User: The target is a DNA-binding MarR family transcriptional regulator from Actinomycetes.

Target sequence: MALYSQVDREVARALHRRFGLWLSEFLALAACAAAPCGEMRMQDLTDAVHLNQSSVSRLVGRLERTQLTERRICECDRRGVYTGITEYGLKVFREAAPVYEAALREAFQRASADPHLAPVVHALRNAEIPDTASETTAPPQ

Starting minibinder, 80 residues: DHKYEELAFLYSILRHYQFILSPKQVAEFILDIIDNSEELSEAVREDDDLEDAVEAVRRNGGNRRDLRRLQKAMRRVLRR

Predicted structure:
């Protein structure tokens, strides 16, 4: 599917050049940061970052080696492995997030050149509001 | 196929914007896109689990659990 691959490539380039992060690494940090207690099971992380199990294992290994995440083991479930974002991982995530958001916005805006997807892009433009999505902004819909 | 191209784009929206927008905002966009595409609506109806996931988002107005369920269903359909 060419369109979403193009979006991924554009966003990945921005993250890699500025932070040395792969897109999958950033998405894993984002998922953990949004999770309760900053940690996720490996299976749930696989679902969140859209990678197969072997790719997620490699990803987690890289994140641990760079100290962005740490392994946590549930004592009640010896097969339950959790990945938890560290303080350093949170710092990197917070610095990278605005670059990711800007790159993502530009990538989807560029996708608007495809008239088949124009209605989707119009909806996204109307939703470009700050993280505090409680503001009432026109237009409706 | 054209409908799977639209589904892949919808999945990309869900995958990325869940980290930027509130669950309610993401749900509104996802449902609006589905409602404005005959092909995408057909693709959703062709898979019971995907249809159930979409209906859950519609019924509950969009929460993190329902969106995760929807993301998982979309990924399963697209991995074929």

Where do they meet?

Model: The binder's first helix lies along a largely helical target surface that includes L3, Y4, Y100, L104 and F108. Its second helix meets target V120 to A127, and its fifth reaches target D47 and H50. All structures and binding outcomes here are computed predictions, not measurements. Each round is compared with the parent sequence, the best design so far.

User: What does S22N do?

Model: The modelled interface is essentially unchanged. Binder position 22 lies in a loop, and neither serine nor asparagine keeps a steady contact with the target. The starting design remains the parent sequence.

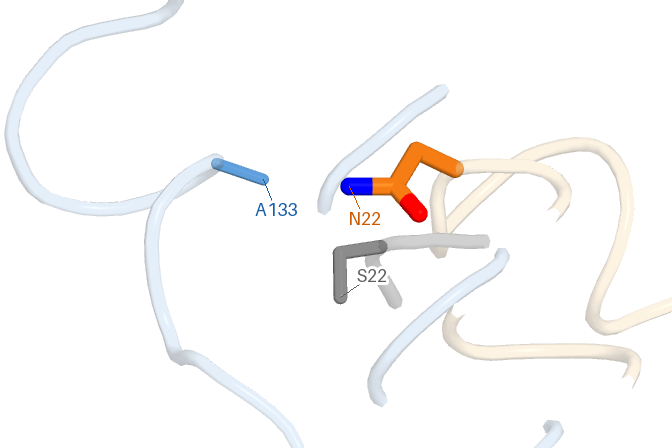
S22N near target A133, with the old side chain in gray, the new one in orange and target residues in blue. These views use one predicted model apiece and draw its polar contacts as dashes; the description keeps to bonds found in a majority of the models.

User: What about F9L with F29I?

Model: The pair is a predicted gain and enters the parent sequence. In the binder's first helix, L9 keeps the phenylalanine's hydrophobic partners, target L3, F108, L117 and V120. In the second, I29 retains target A127 but gives up A123 and L124. Binder Y17 also gains a hydrogen bond to target E128. Smaller side chains may let the helices settle differently, but neither change can be credited alone.

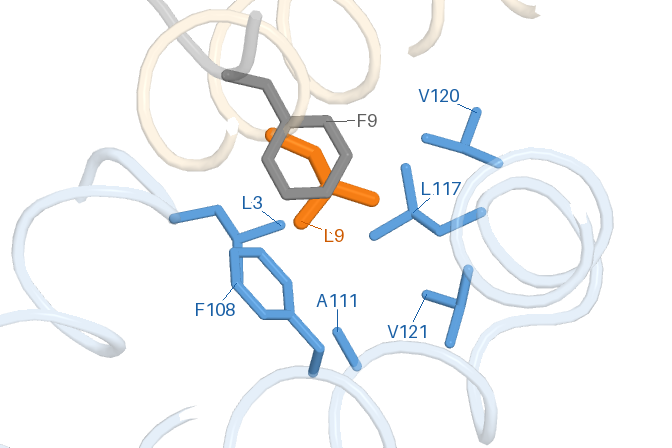
F9L beside target L3, F108, L117 and V120.

User: And Q18A, in the first helix?

Model: This design is expected to be a much weaker binder and is dropped. The complex no longer has a reliable modelled arrangement. Binder Q18 has no steady target contact to lose, so the contacts do not explain the result.

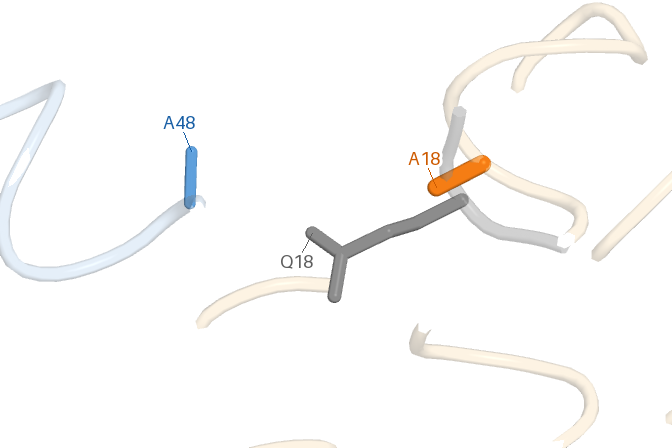
Q18A near target A48.

User: How do Y17N and K72Y fare together?

Model: They bring a large predicted loss, leaving the binder's placement uncertain, and are not kept. Binder Y17 lies against target L104, F108 and L124 and hydrogen-bonds to E128, while K72, in the fifth helix, only grazes target H50. A short asparagine probably cannot cover the tyrosine's hydrophobic patch, though either change could contribute.

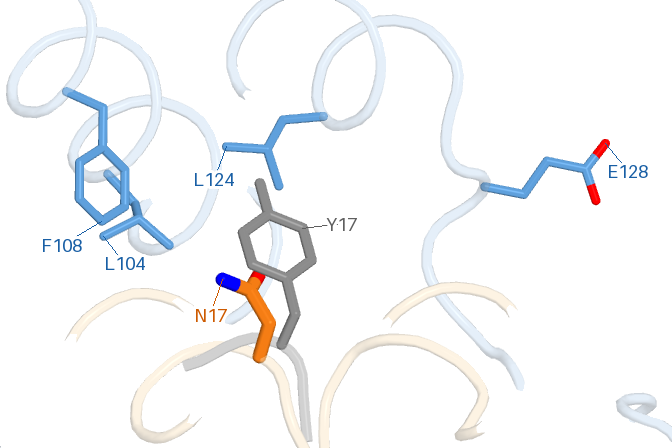
Y17N with target L104, F108, L124 and E128.

User: What happens with L9I and Q18F?

Model: The modelled interface deteriorates sharply, with no dependable docked position, so the parent sequence stands. Isoleucine branches nearer the backbone than leucine and might fit poorly among target L3, F108, L117 and V120. But replacing binder Q18 already gives a large predicted loss in the alanine variant, so the blame cannot be assigned.

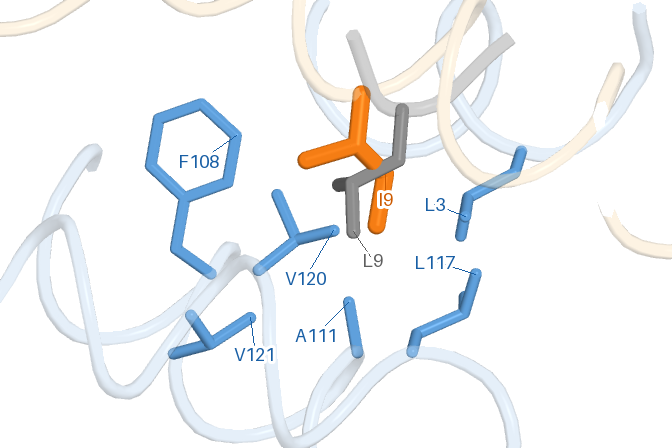
L9I among target L3, F108, L117 and V120.

User: What does A8E do?

Model: The modelled interface improves, and E8 joins the parent sequence. Alanine at this first-helix position only brushes target Y4. Glutamate reaches target A2, L3 and Y4 and hydrogen-bonds to the backbone of L3, while binder R15 gains packing against target D8. The carboxylate plausibly suits the exposed backbone NH groups at the start of a target helix.

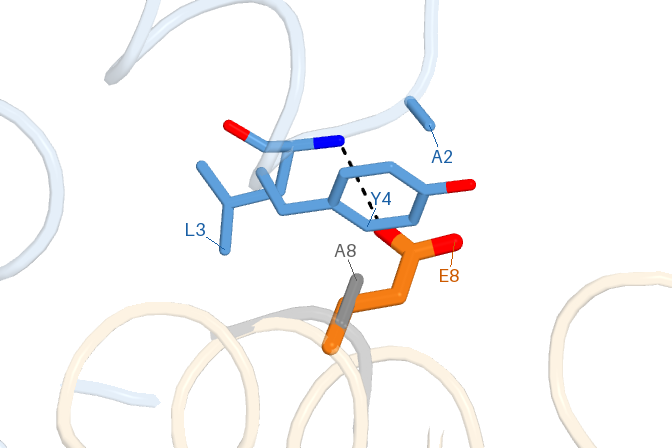
A8E beside target A2, L3 and Y4.

User: And E5V?

Model: That is a predicted loss, so E5 stays. In the binder's first helix, the glutamate sits close to the like charge of target D114. Valine removes that pairing and packs against target L117, which sounds helpful. The contacts do not explain the loss, though valine's poor helix-forming tendency may matter.

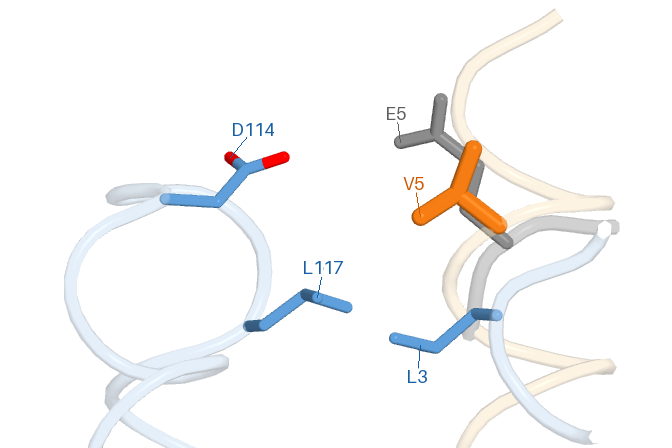
E5V near target L3, D114 and L117.

User: How does H2S turn out?

Model: It is expected to be a weaker binder and is set aside. Near the binder's N-terminus, both histidine and serine touch target H116, though serine presumably covers less of the ring. Farther away, binder R15 loses its packing on target D8, and binder R68 loses target A48.

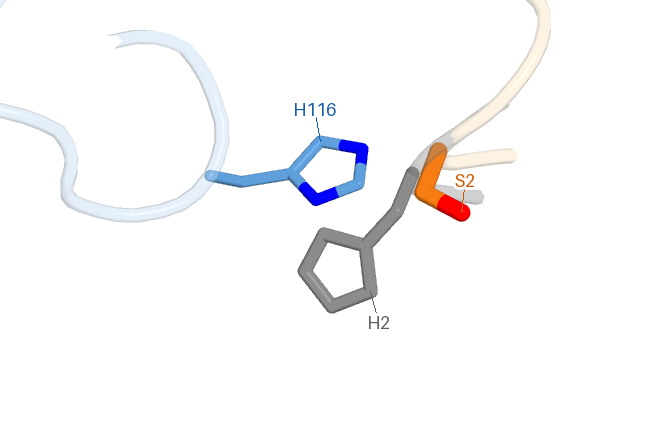
H2S beside target H116.

User: What about S12V with F19P?

Model: The modelled interface deteriorates, and neither is carried forward. Binder S12 touches target Y4 and F108, and valine adds L3 and V7. Binder F19 covers target L27, A30 and A31, whereas proline keeps only L27. Proline also lacks the backbone NH that would support the first helix. This round cannot separate the two effects.

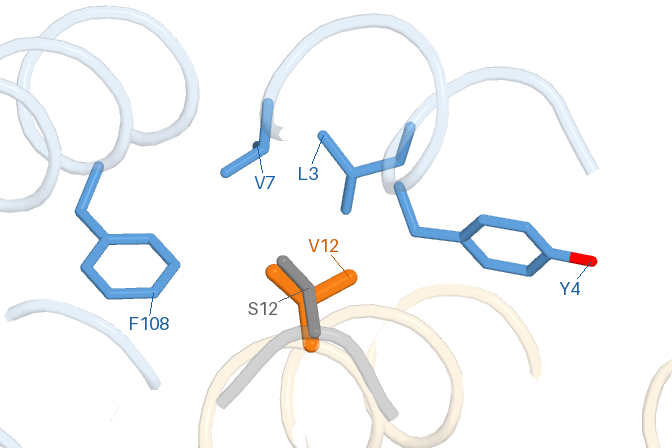
S12V with target L3, Y4, V7 and F108.

User: What does Q25R do?

Model: With R25 the design is expected to be a stronger binder, and it becomes the parent sequence. Glutamine at this second-helix position has no steady target contact. Arginine reaches target A127, although binder I29 loses a contact with target L124. The longer side chain may extend the edge of the interface through packing, since no salt bridge appears.

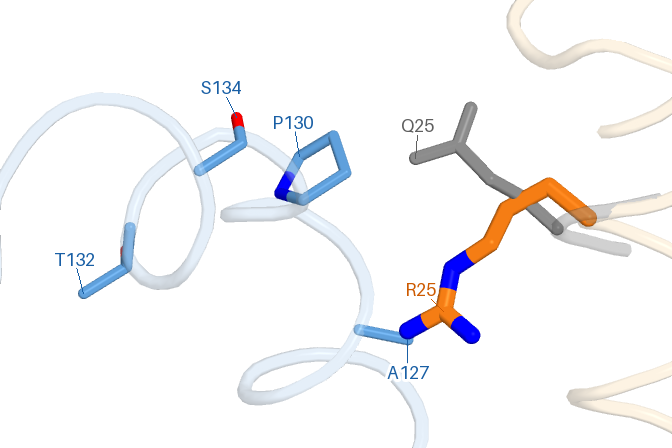
Q25R near target A127, P130, T132 and S134.

User: And S12V by itself?

Model: Alone it gives a predicted loss, so S12 stays. Valine keeps target Y4 and F108 and adds V7. However, binder R15, H16 and L78 lose packing on target D8, L23 and Y4, respectively. The R15 and L78 losses also occur in the paired round, suggesting that a branched side chain here nudges other residues out of place.

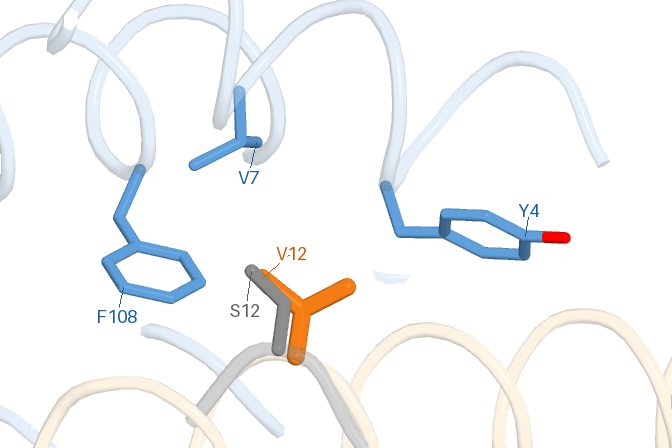
S12V beside target Y4, V7 and F108.

User: How does E5Q fare?

Model: The modelled interface holds about level, and the parent sequence keeps E5. Glutamine removes the negative charge near target D114 and makes only glancing contact with target L3, D114 and L117. Since neither valine nor glutamine helps, that repulsion seems to cost little.

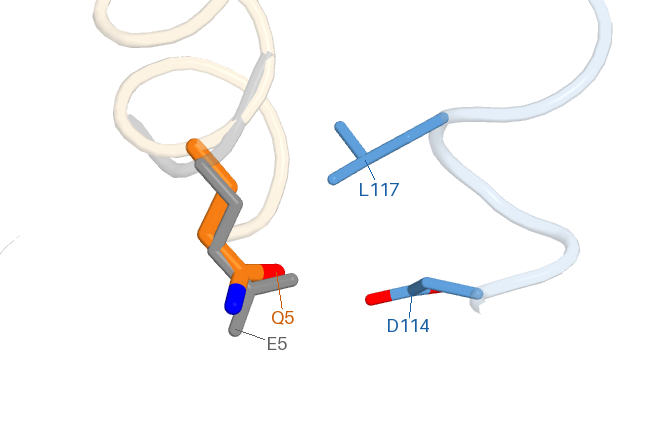
E5Q near target D114 and L117.

User: What about I20F?

Model: It is expected to be a weaker binder and is not kept. Binder I20, late in the first helix, rests on target Y100 and E101. Phenylalanine adds target L104 and T136, but binder R15 and H16 lose packing on target D8 and L23. As at position 12, extra bulk may gain local contacts at its neighbours' expense.

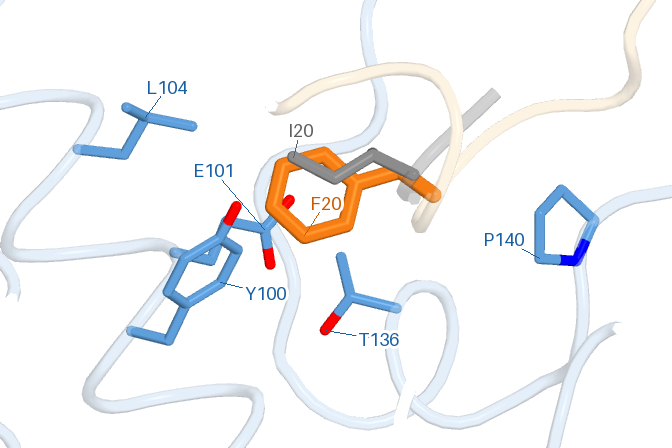
I20F with target Y100, E101, L104 and T136.

User: And Y11R?

Model: The predicted loss is large, so Y11 remains. This first-helix tyrosine packs against target Y4, whereas arginine only skims target H50. Binder E8 gains a hydrogen bond to target Y4 but loses both its packing and its backbone hydrogen bond with target L3. The aromatic contact may help hold the target's N-terminal end where E8 can engage it.

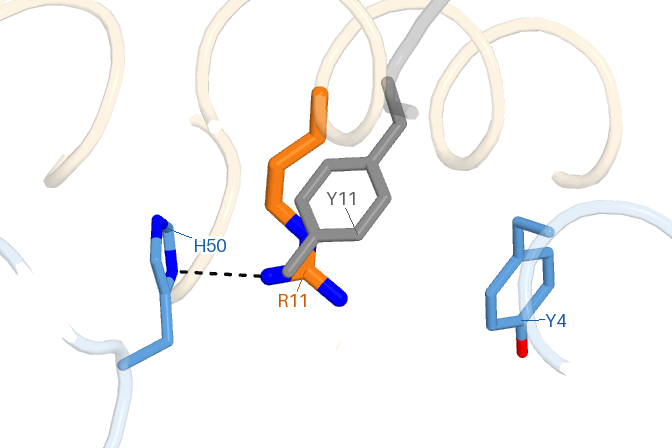
Y11R with target Y4 and H50.

User: What happens with L9A?

Model: The modelled interface deteriorates greatly, and L9 is retained. Leucine touches target L3, F108, L117 and V120, while alanine reaches only V120. Binder E8 and L78 also lose packing on target L3 and Y4. A methyl group probably leaves empty a hydrophobic pocket that leucine or phenylalanine can fill.

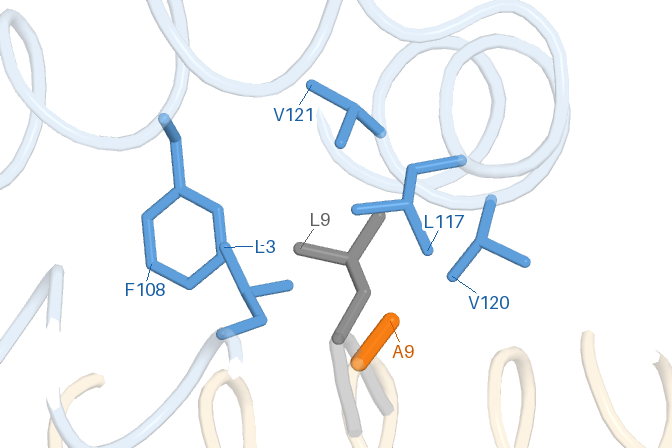
L9A among target L3, F108, L117 and V120.

User: How do I13P and R75Y do together?

Model: The design is expected to be a far weaker binder, and both changes are dropped. Proline keeps binder I13's contacts with target F108 and L124 and adds V120, but binder L9 loses F108 and V120, perhaps because the first helix distorts. In the fifth helix, tyrosine still touches target H50 but lacks R75's hydrogen bonds to its side chain and backbone. Either change could account for the result.

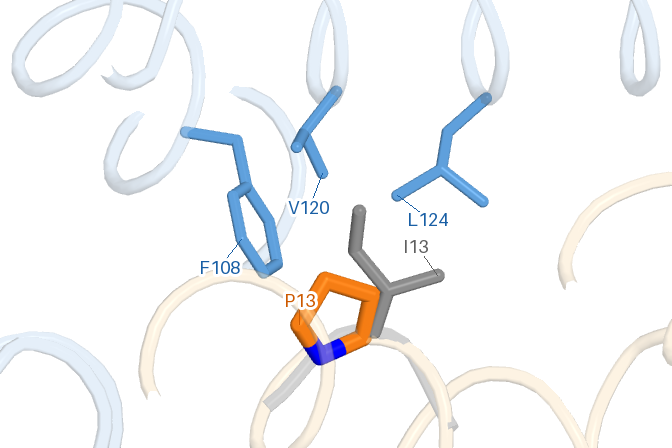
I13P beside target F108, V120 and L124.

User: And I33F?

Model: A large predicted loss follows, and the parent sequence is unchanged. In the binder's second helix, I33 packs against target V120 and A123, while phenylalanine keeps only V120. Binder L21 and I29 gain target A127 and L124, but binder E8 loses packing on target L3. The ring may be too bulky to sit there without shifting the binder.

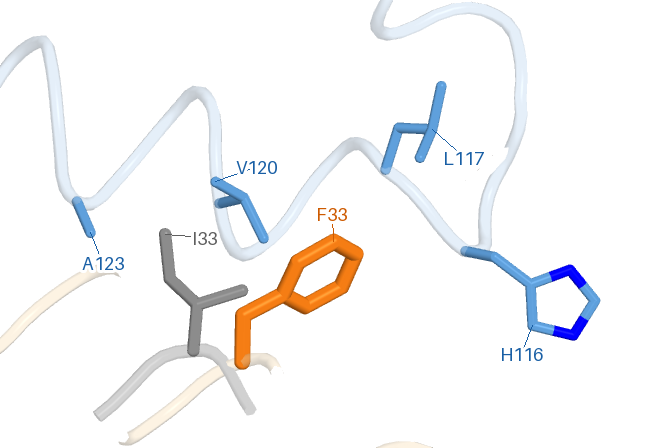
I33F near target H116, L117, V120 and A123.

User: Which design comes out best?

Model: The one carrying A8E, F9L, Q25R and F29I. It is expected to be a much stronger binder than the starting design, and its interface is modelled with confidence.

Final sequence: DHKYEELELLYSILRHYQFILSPKRVAEIILDIIDNSEELSEAVREDDDLEDAVEAVRRNGGNRRDLRRLQKAMRRVLRR

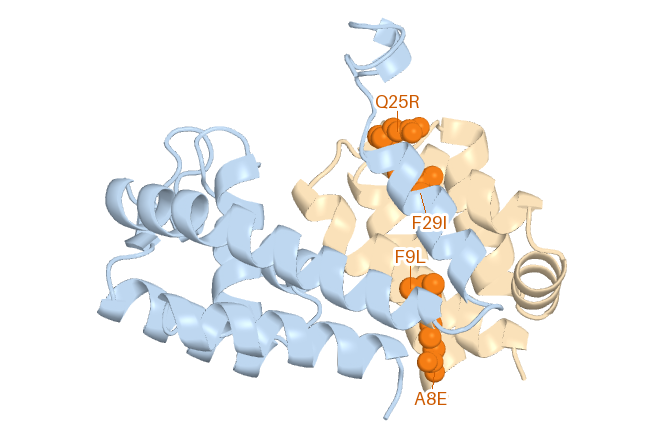
The final complex, with the target in pale blue, the binder in pale orange and side chains that differ from the start as orange spheres.

User: So what does this target want from a binder?

Model: The predictions favor a first helix with well-fitted hydrophobic side chains. Binder position 9 needs enough bulk, as leucine provides, to span target L3, F108, L117 and V120. I13 and Y17 continue that surface across target F108 and L124, though neither is tested alone. Isoleucine is preferred to phenylalanine at binder 20 and 33.

Around that core, the predictions favor glutamate at binder 8 for the backbone of target L3, tyrosine at 11 against target Y4, a small serine at 12, histidine at 2 against target H116, and arginine at 25 reaching target A127. The best design also keeps polar links from binder R15 and H16 to target D8, K72 to target D47, and R75 to target H50.

They argue against shrinking binder position 9, adding bulk at 12, 20 or 33, placing valine at 5, and replacing Q18, despite its lack of steady contacts. Both designs with proline in the first helix are predicted losses, although each carries another change. Extra contacts at one position are no guarantee of a predicted gain, especially when neighbouring residues lose theirs.